The target is a coiled coil domain-containing protein from Gammaproteobacteria.

Here is its sequence: MSLKDTLIQKLETQVESWESRLETLRAQFNEYKAKAENHQATEELKEKTAKRIADLKEDIDTARTRLEELRASGESRLSELKSKVEDFLNRRS

And here is our starting minibinder: SLALKGESPRERALRQIIALTIAVEELADKPGKTEDERRAILEEAASSAGMSKRDVRRALAVIRRNYSREPRESRRGLEQVDALERIAA

Backbone model:
């Protein structure tokens, strides 16, 4: 497996995980919100949930940009992209 | 309020699982909390969501199950669940 293919696989695996977590949170909160009558008691939960969803979306968007860069890259850029991808994944776990 | 007006037991459990999931993710994003800090965060989330000790243990089991579908990608979350289960025992 080439370095390029390895980096692509790592990012795709991470995106799948983040997408699964995003959809789980979105579905759980939508089900809950449909039944909640006292919105004041749930406002902190709404804010924290929205923040977490936004953070996941940002991570997914960044990862997809790195995937586009990797797929379009030739050998001359691959060393630079490896560093960017590894730095990103290490900060985001 | 611990129970919301018209809330079914399933809806209450879901609200409790969401609240605790967010607390676990916050701890995973900010490693280095002491055991006392983790306890305070767990107790605040549980109190706000009206959770008994049994409710907390049940919710943590659900969260573990969710993370265990992708254990390498959820390693930090699983570590926090382990720590919180010891606190909630």
């Amino acid at each position: 497996m080439s370095l390029k293919d390895t980096l692509i696989q790592k990012l795709e695996t991470q995106v799948e995980s983040w997408e699964s977590r995003l959809e789980t949170l979105r579905a759980q909160f939508n089900e809950y919100k449909a039944k909640a009558e006292n919105h004041q008691a749930t406002e902190e939960l709404k804010e924290k949930t929205a923040k977490r969803i936004a953070d996941l979306k940002e991570d997914i968007d960044t990862a997809r940009t790195r995937l586009e860069e990797l797929r379009a890259s030739g050998e001359s850029r691959l060393s630079e992209l490896k560093s960017k991808v590894e730095d990103f994944l290490n900060r985001r776990s | 309020s611990l129970a919301l007006k018209g809330e079914s037991p399933r809806e209450r459990a879901l609200r409790q699982i969401i609240a605790l999931t967010i607390a676990v993710e916050e701890l995973a994003d900010k490693p280095g909390k002491t055991e006392d800090e983790r306890r305070a965060i767990l107790e605040e989330a549980a109190s706000s969501a009206g959770m008994s000790k049994r409710d907390v243990r049940r919710a943590l089991a659900v969260i573990r199950r969710n993370y265990s579908r992708e254990p390498r990608e959820s390693r930090r979350g699983l570590e926090q669940v382990d720590a919180l289960e010891r606190i909630a025992a």

However plausible they look, all the structures and binding effects that follow are computed, not measured.

We begin with L4S+I22A, and predicted binding is weaker. Both mutations trim hydrophobic side chains on the binder, one in a loop and one in helix 1. Neither this design nor the start can be placed reliably on the target, so we have no contacts to explain the drop. The start remains the current lead.

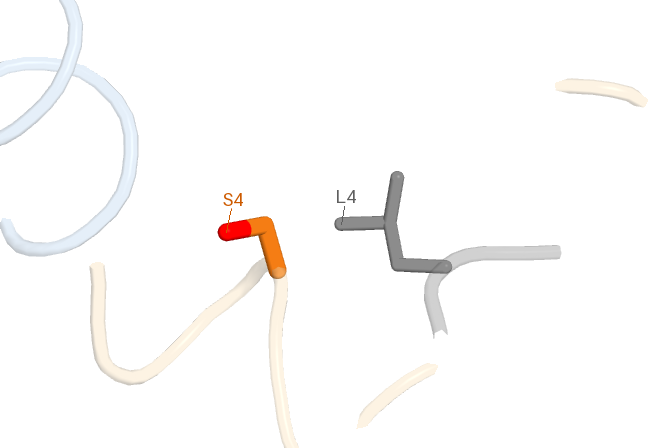
L4S, with the old binder laid onto the new pose, has the old side chain in gray and the new in orange; target residues, blue in the close-ups, are too distant to appear here. In every panel, a dashed line is a polar contact in that particular model; a bond that most other predictions lack is treated as absent in the text.

Next, L14Q+A19K+E25W gives a poorer predicted binder. Helix 1 of the binder trades a leucine for an amide, gains a positive charge and swaps an acid for a bulky ring. Without a trustworthy pose we cannot say which matters, and we keep none of them.

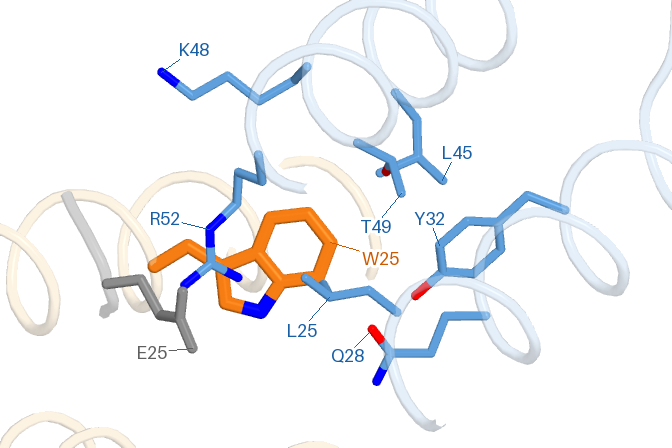
E25W is shown among target residues including Leu25, Lys48 and Arg52.

With L14M+E25A+E73D, computed binding goes down. Two mutations are conservative, while E25A removes a charge from the binder's helix 1. The pose is still uncertain, so the cause stays open and the current lead stands.

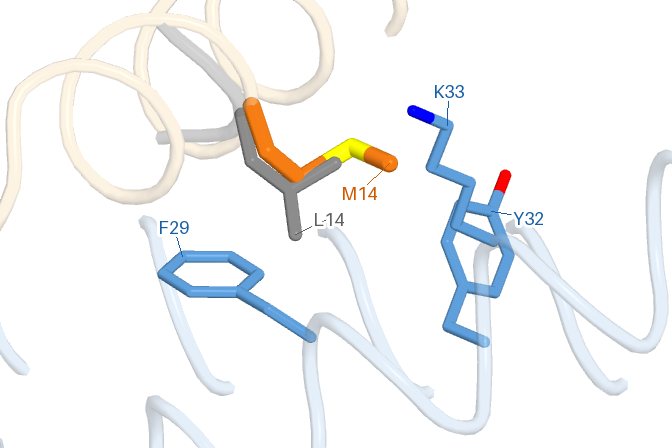
L14M appears near target Phe29, Tyr32 and Lys33, with the old binder laid onto the new pose.

Now take E11Y, which is predicted to improve binding. A well-defined complex emerges, in which Tyr11, on the binder's helix 1, rests against target Tyr32 and Lys35. Its ring plausibly offers a good surface for a neighboring aromatic and for the hydrocarbon part of a lysine. This becomes the current lead.

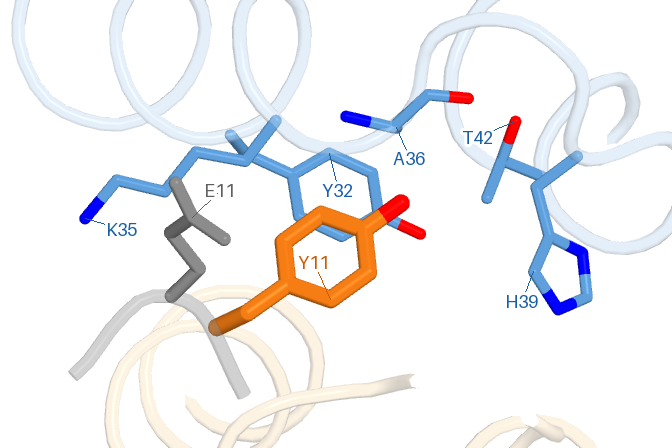
E11Y is drawn with target residues including Tyr32, Lys35 and Ala36.

Add E70R, and predicted binding is much weaker. Glu70, in a binder loop, lies against target Ser17 and hydrogen-bonds to it; with arginine, the binder has no dependable placement. A long, positive side chain may fit this spot poorly, and we leave the mutation behind.

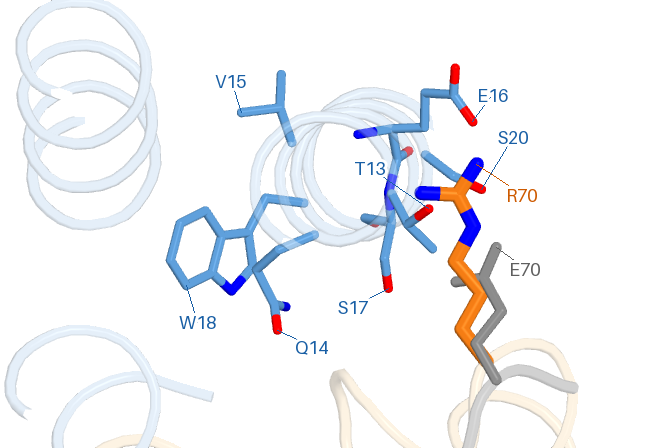
E70R is overlaid on the earlier pose, near target Thr13, Ser17 and Ser20.

S48F is predicted to be very harmful. Ser48, in the binder's helix 2, makes no consistent contact with the target, so no lost contact explains why the pose becomes uncertain. Perhaps the large ring crowds the interface or disturbs the binder's own fold. Serine stays.

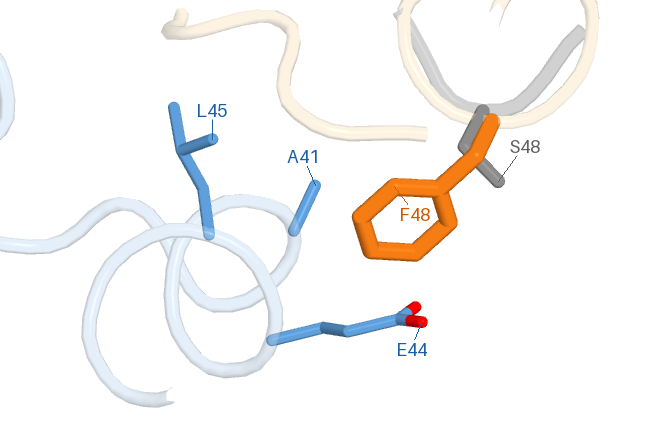
S48F is overlaid on the earlier pose, with target Ala41, Glu44 and Leu45.

For R10E+Y11E+E70N, computed binding goes up. Binder Arg10 has a salt bridge to target Glu31 but sits near the like charge of target Lys35; glutamate gives up both and only grazes that lysine. Binder Glu11 lies against target Tyr32, Lys35 and Ala36, and binder Leu14 now reaches the same lysine. In the binder's loop, Asn70 loses the hydrogen bond and just brushes target Ser17 and Ser20. Relief of repulsion may help, but no mutation is isolated here. All three enter the current lead.

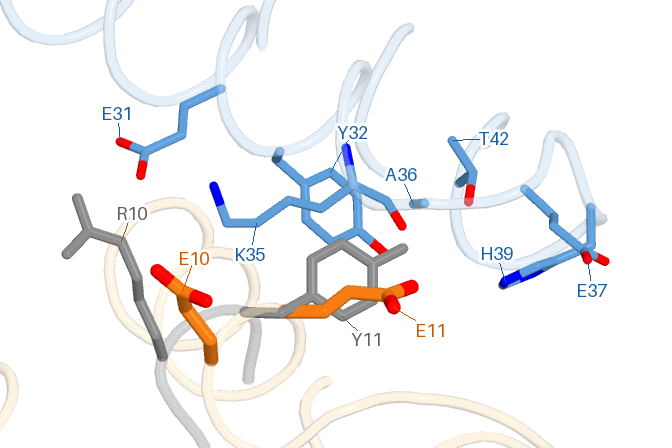
Y11E and R10E are shown with target residues including Glu31, Tyr32, Lys35 and Ala36.

L14H makes a far poorer predicted binder. Leu14, on the binder's helix 1, nestles against target Glu31, Tyr32 and Lys35, whereas histidine merely skims target Gln28 and Glu31. The flat, more polar ring presumably fills this space less well, and a new contact between binder Ala19 and target Leu45 does not compensate. We keep leucine.

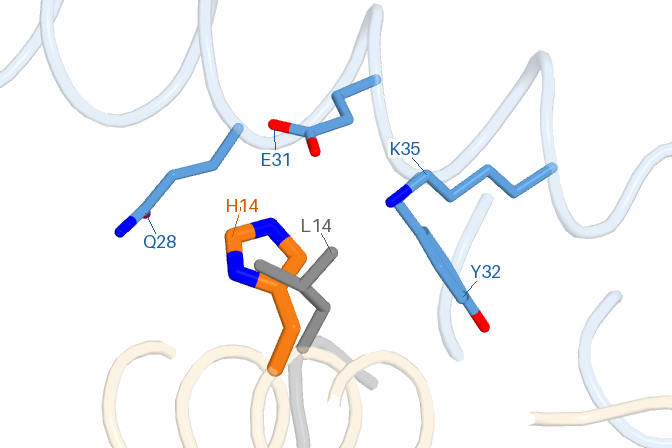
L14H is drawn beside target Gln28, Glu31, Tyr32 and Lys35.

Then comes R72L, which is predicted to impair binding. Arg72, in the binder's helix 4, has only a glancing contact with target Thr13, and leucine has no lasting one. Meanwhile binder Glu11 gains packing and a hydrogen bond with target His39. These contacts do not really explain the decline, and the current lead is unchanged.

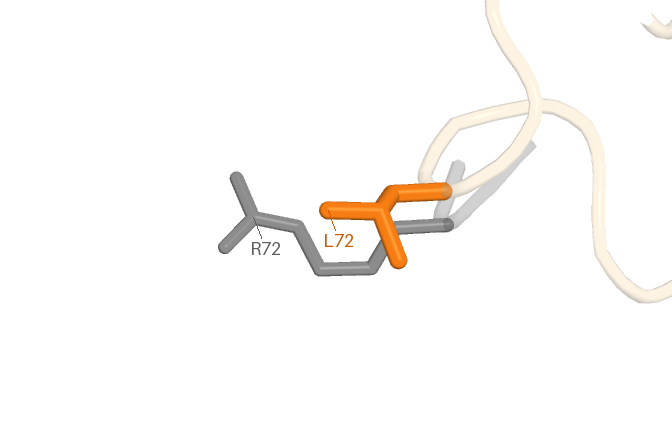
R72L is shown with the old binder laid onto the new pose and no target residue close enough to draw.

With L4S+I18D+V56I, computed binding goes down sharply. In the current lead, binder Leu4 touches target Ala41, and binder Ile18, on helix 1, sits among target Gln28, Phe29, Tyr32 and Leu45. Val56, in the binder's helix 3, has no regular partner on the target. The mutant has no reliable pose. An acid in that largely hydrophobic patch is a natural suspect, though this design cannot separate the three, and all are dropped.

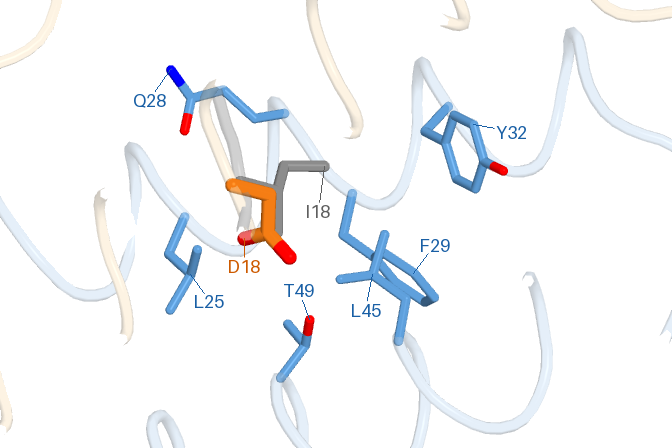
I18D is overlaid on the earlier pose, among target residues including Gln28, Phe29, Tyr32 and Leu45.

L14I+I17L+I18D is predicted to be very harmful as well. Two mutations only reshape hydrophobic side chains: binder Leu14, which is well packed, and binder Ile17, which hardly reaches target Gln28. Aspartate is the feature shared with the previous design, and again the pose is undefined. Nothing is carried forward.

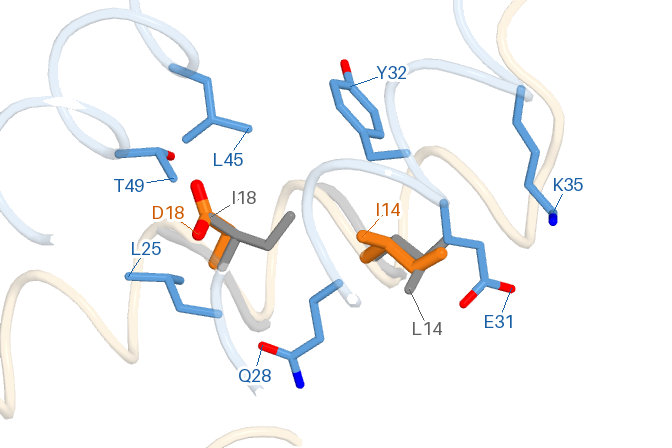
I18D and L14I are overlaid on the earlier pose, near target Gln28, Glu31, Tyr32, Lys35 and Leu45.

What about I18D alone? Predicted binding is much weaker, and this one mutation suffices to unsettle the pose. It replaces isoleucine's hydrophobic surface, which faces target Phe29, Tyr32 and Leu45, with a charge that is probably costly to bury. The current lead keeps Ile18.

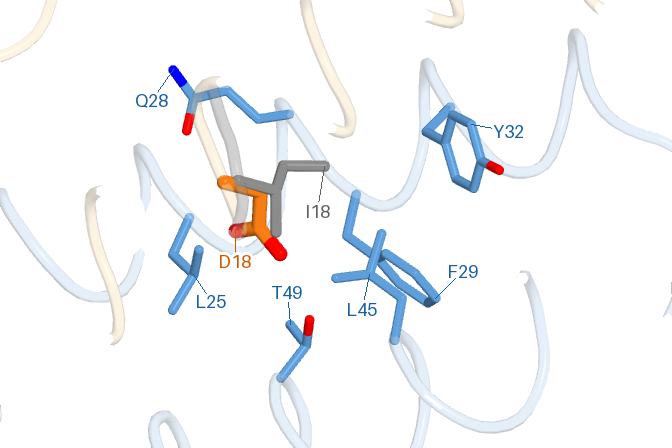
I18D is laid onto the earlier pose, with target Leu25, Phe29, Tyr32 and Leu45 around it.

The pair I18D+R76K is also a far poorer predicted binder, and we set it aside. Arg76, in the binder's helix 4, leans on target Ser93 in the current lead, but the mutant cannot be placed with confidence. Since I18D does that alone, we learn little about the lysine.

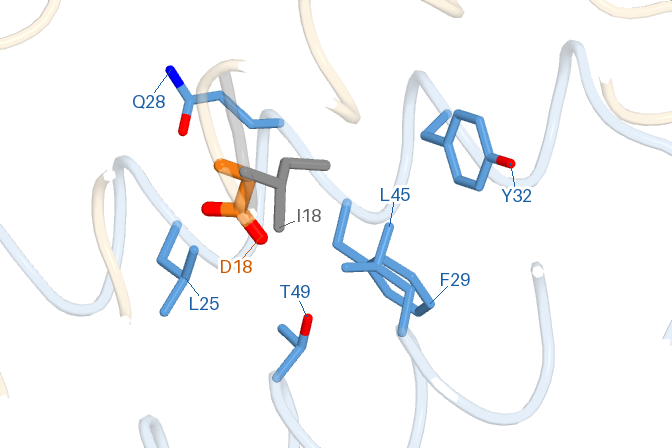
I18D from this pair is overlaid on the earlier pose, near target Phe29, Tyr32 and Leu45.

With E10R+E11Q, predicted binding is stronger. Binder Arg10 exchanges glutamate's faint contact with target Lys35 for the salt bridge to target Glu31. Binder Gln11 still lies against target Tyr32 and Lys35, and it adds a hydrogen bond to that tyrosine's backbone; an amide can donate such a bond, which a carboxylate cannot. Elsewhere, binder Glu7 hydrogen-bonds to target Tyr32, binder Asp29 pairs with target Arg92, and binder Leu14 trades target Lys35 for Gln28. We cannot divide the credit, and both mutations join the current lead.

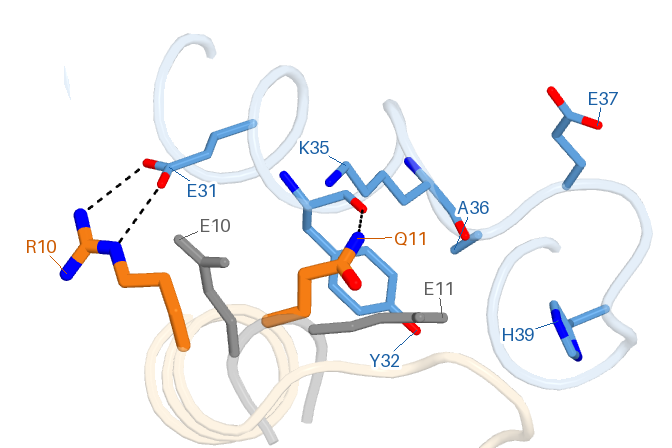
E11Q and E10R are shown with target residues including Glu31, Tyr32 and Lys35.

Q11W is predicted to impair binding severely. The binder loses the amide that bonds to the backbone of target Tyr32, and no clear pose remains. Tyrosine is accepted here in an earlier background, so the trouble may be tryptophan's greater bulk rather than aromatic character. Glutamine stays.

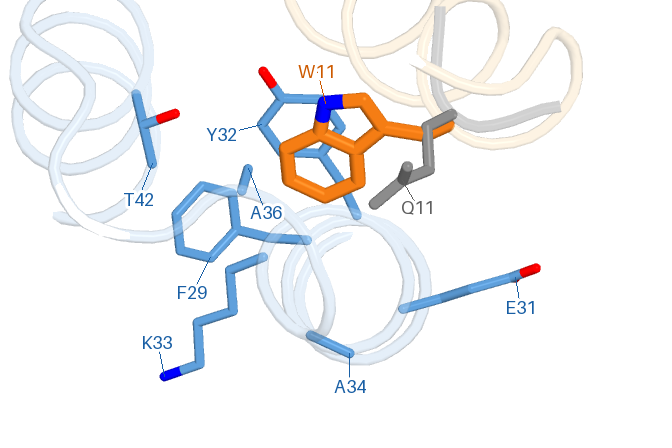
Q11W is overlaid on the earlier pose, near target Phe29, Glu31, Tyr32 and Ala36.

N70T yields a better predicted binder. Asparagine in this binder loop rests against target Ser17; threonine keeps that contact and adds a hydrogen bond. Its short side chain seems well suited to meeting a small polar partner, and this design becomes the current lead.

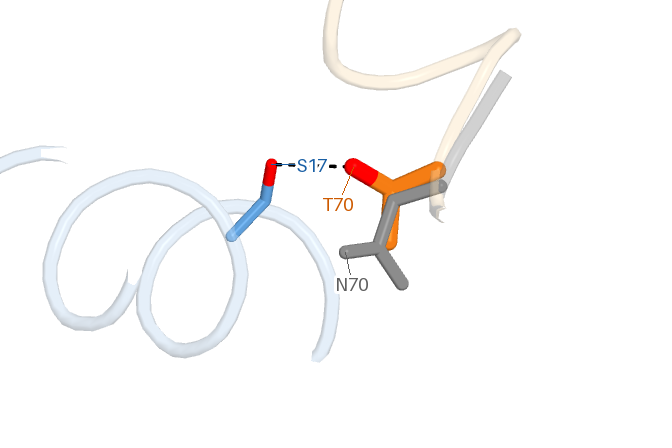
N70T is drawn beside target Ser17.

For Q11A+E73H, computed binding goes down a long way. Binder Ala11 touches target Tyr32 and Lys35 but lacks glutamine's hydrogen bond. Glu73, in the binder's helix 4, lies along target Thr13, Gln14 and Ser17, hydrogen-bonding to the first and, through its own backbone, to the second. Histidine instead meets target Glu16 and Ser17, with its backbone bonded to the serine.

The pose shifts too. Binder Thr70 loses its hydrogen bond, and binder Leu14 and Tyr67 leave target Gln28 and Arg21, respectively. Binder Leu4 picks up target Ala41, while binder Arg10 presses against the like-charged target Lys35. Either mutation, or both, could be responsible, and we keep neither.

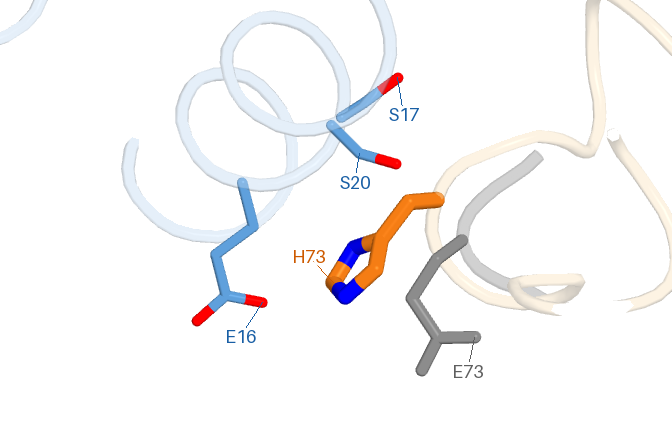
E73H appears with target Glu16, Ser17 and Ser20, with the old binder laid onto the new pose.

The best design overall is therefore the start with E11Q+E70T, a far better predicted binder with a confidently modelled interface: SLALKGESPRQRALRQIIALTIAVEELADKPGKTEDERRAILEEAASSAGMSKRDVRRALAVIRRNYSRTPRESRRGLEQVDALERIAA

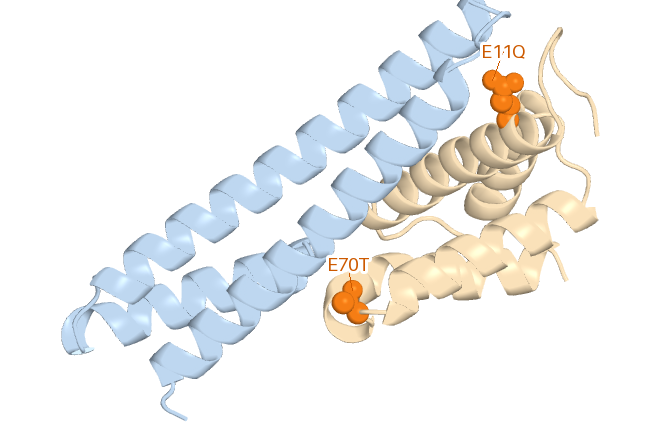
The whole final complex has the target in pale blue, the binder in pale orange and the side chains that differ from the start as orange spheres.

So what does this target want? The predictions favor a hydrophobic center on the binder's helix 1: Leu14 against target Gln28, Glu31 and Tyr32, and binder Ile18 against target Leu25, Gln28, Phe29 and Leu45. Beside it, they favor binder Arg10 and Gln11 together, a positive charge for target Glu31 and an amide for the backbone of target Tyr32. At binder position 70, they favor a small hydrogen-bonding partner for target Ser17.

The modelled interface also uses acids, though none is tested alone: binder Glu25 pairs with target Arg21 and Arg52, binder Asp29 with target Arg52 and Arg92, and binder Glu73 bonds to target Thr13.

As for what to avoid on the binder, the predictions argue against aspartate at 18, histidine at 14, tryptophan at 11 and arginine at 70. They also disfavor phenylalanine at 48 and leucine at 72, so a position with little target contact is not necessarily free to change.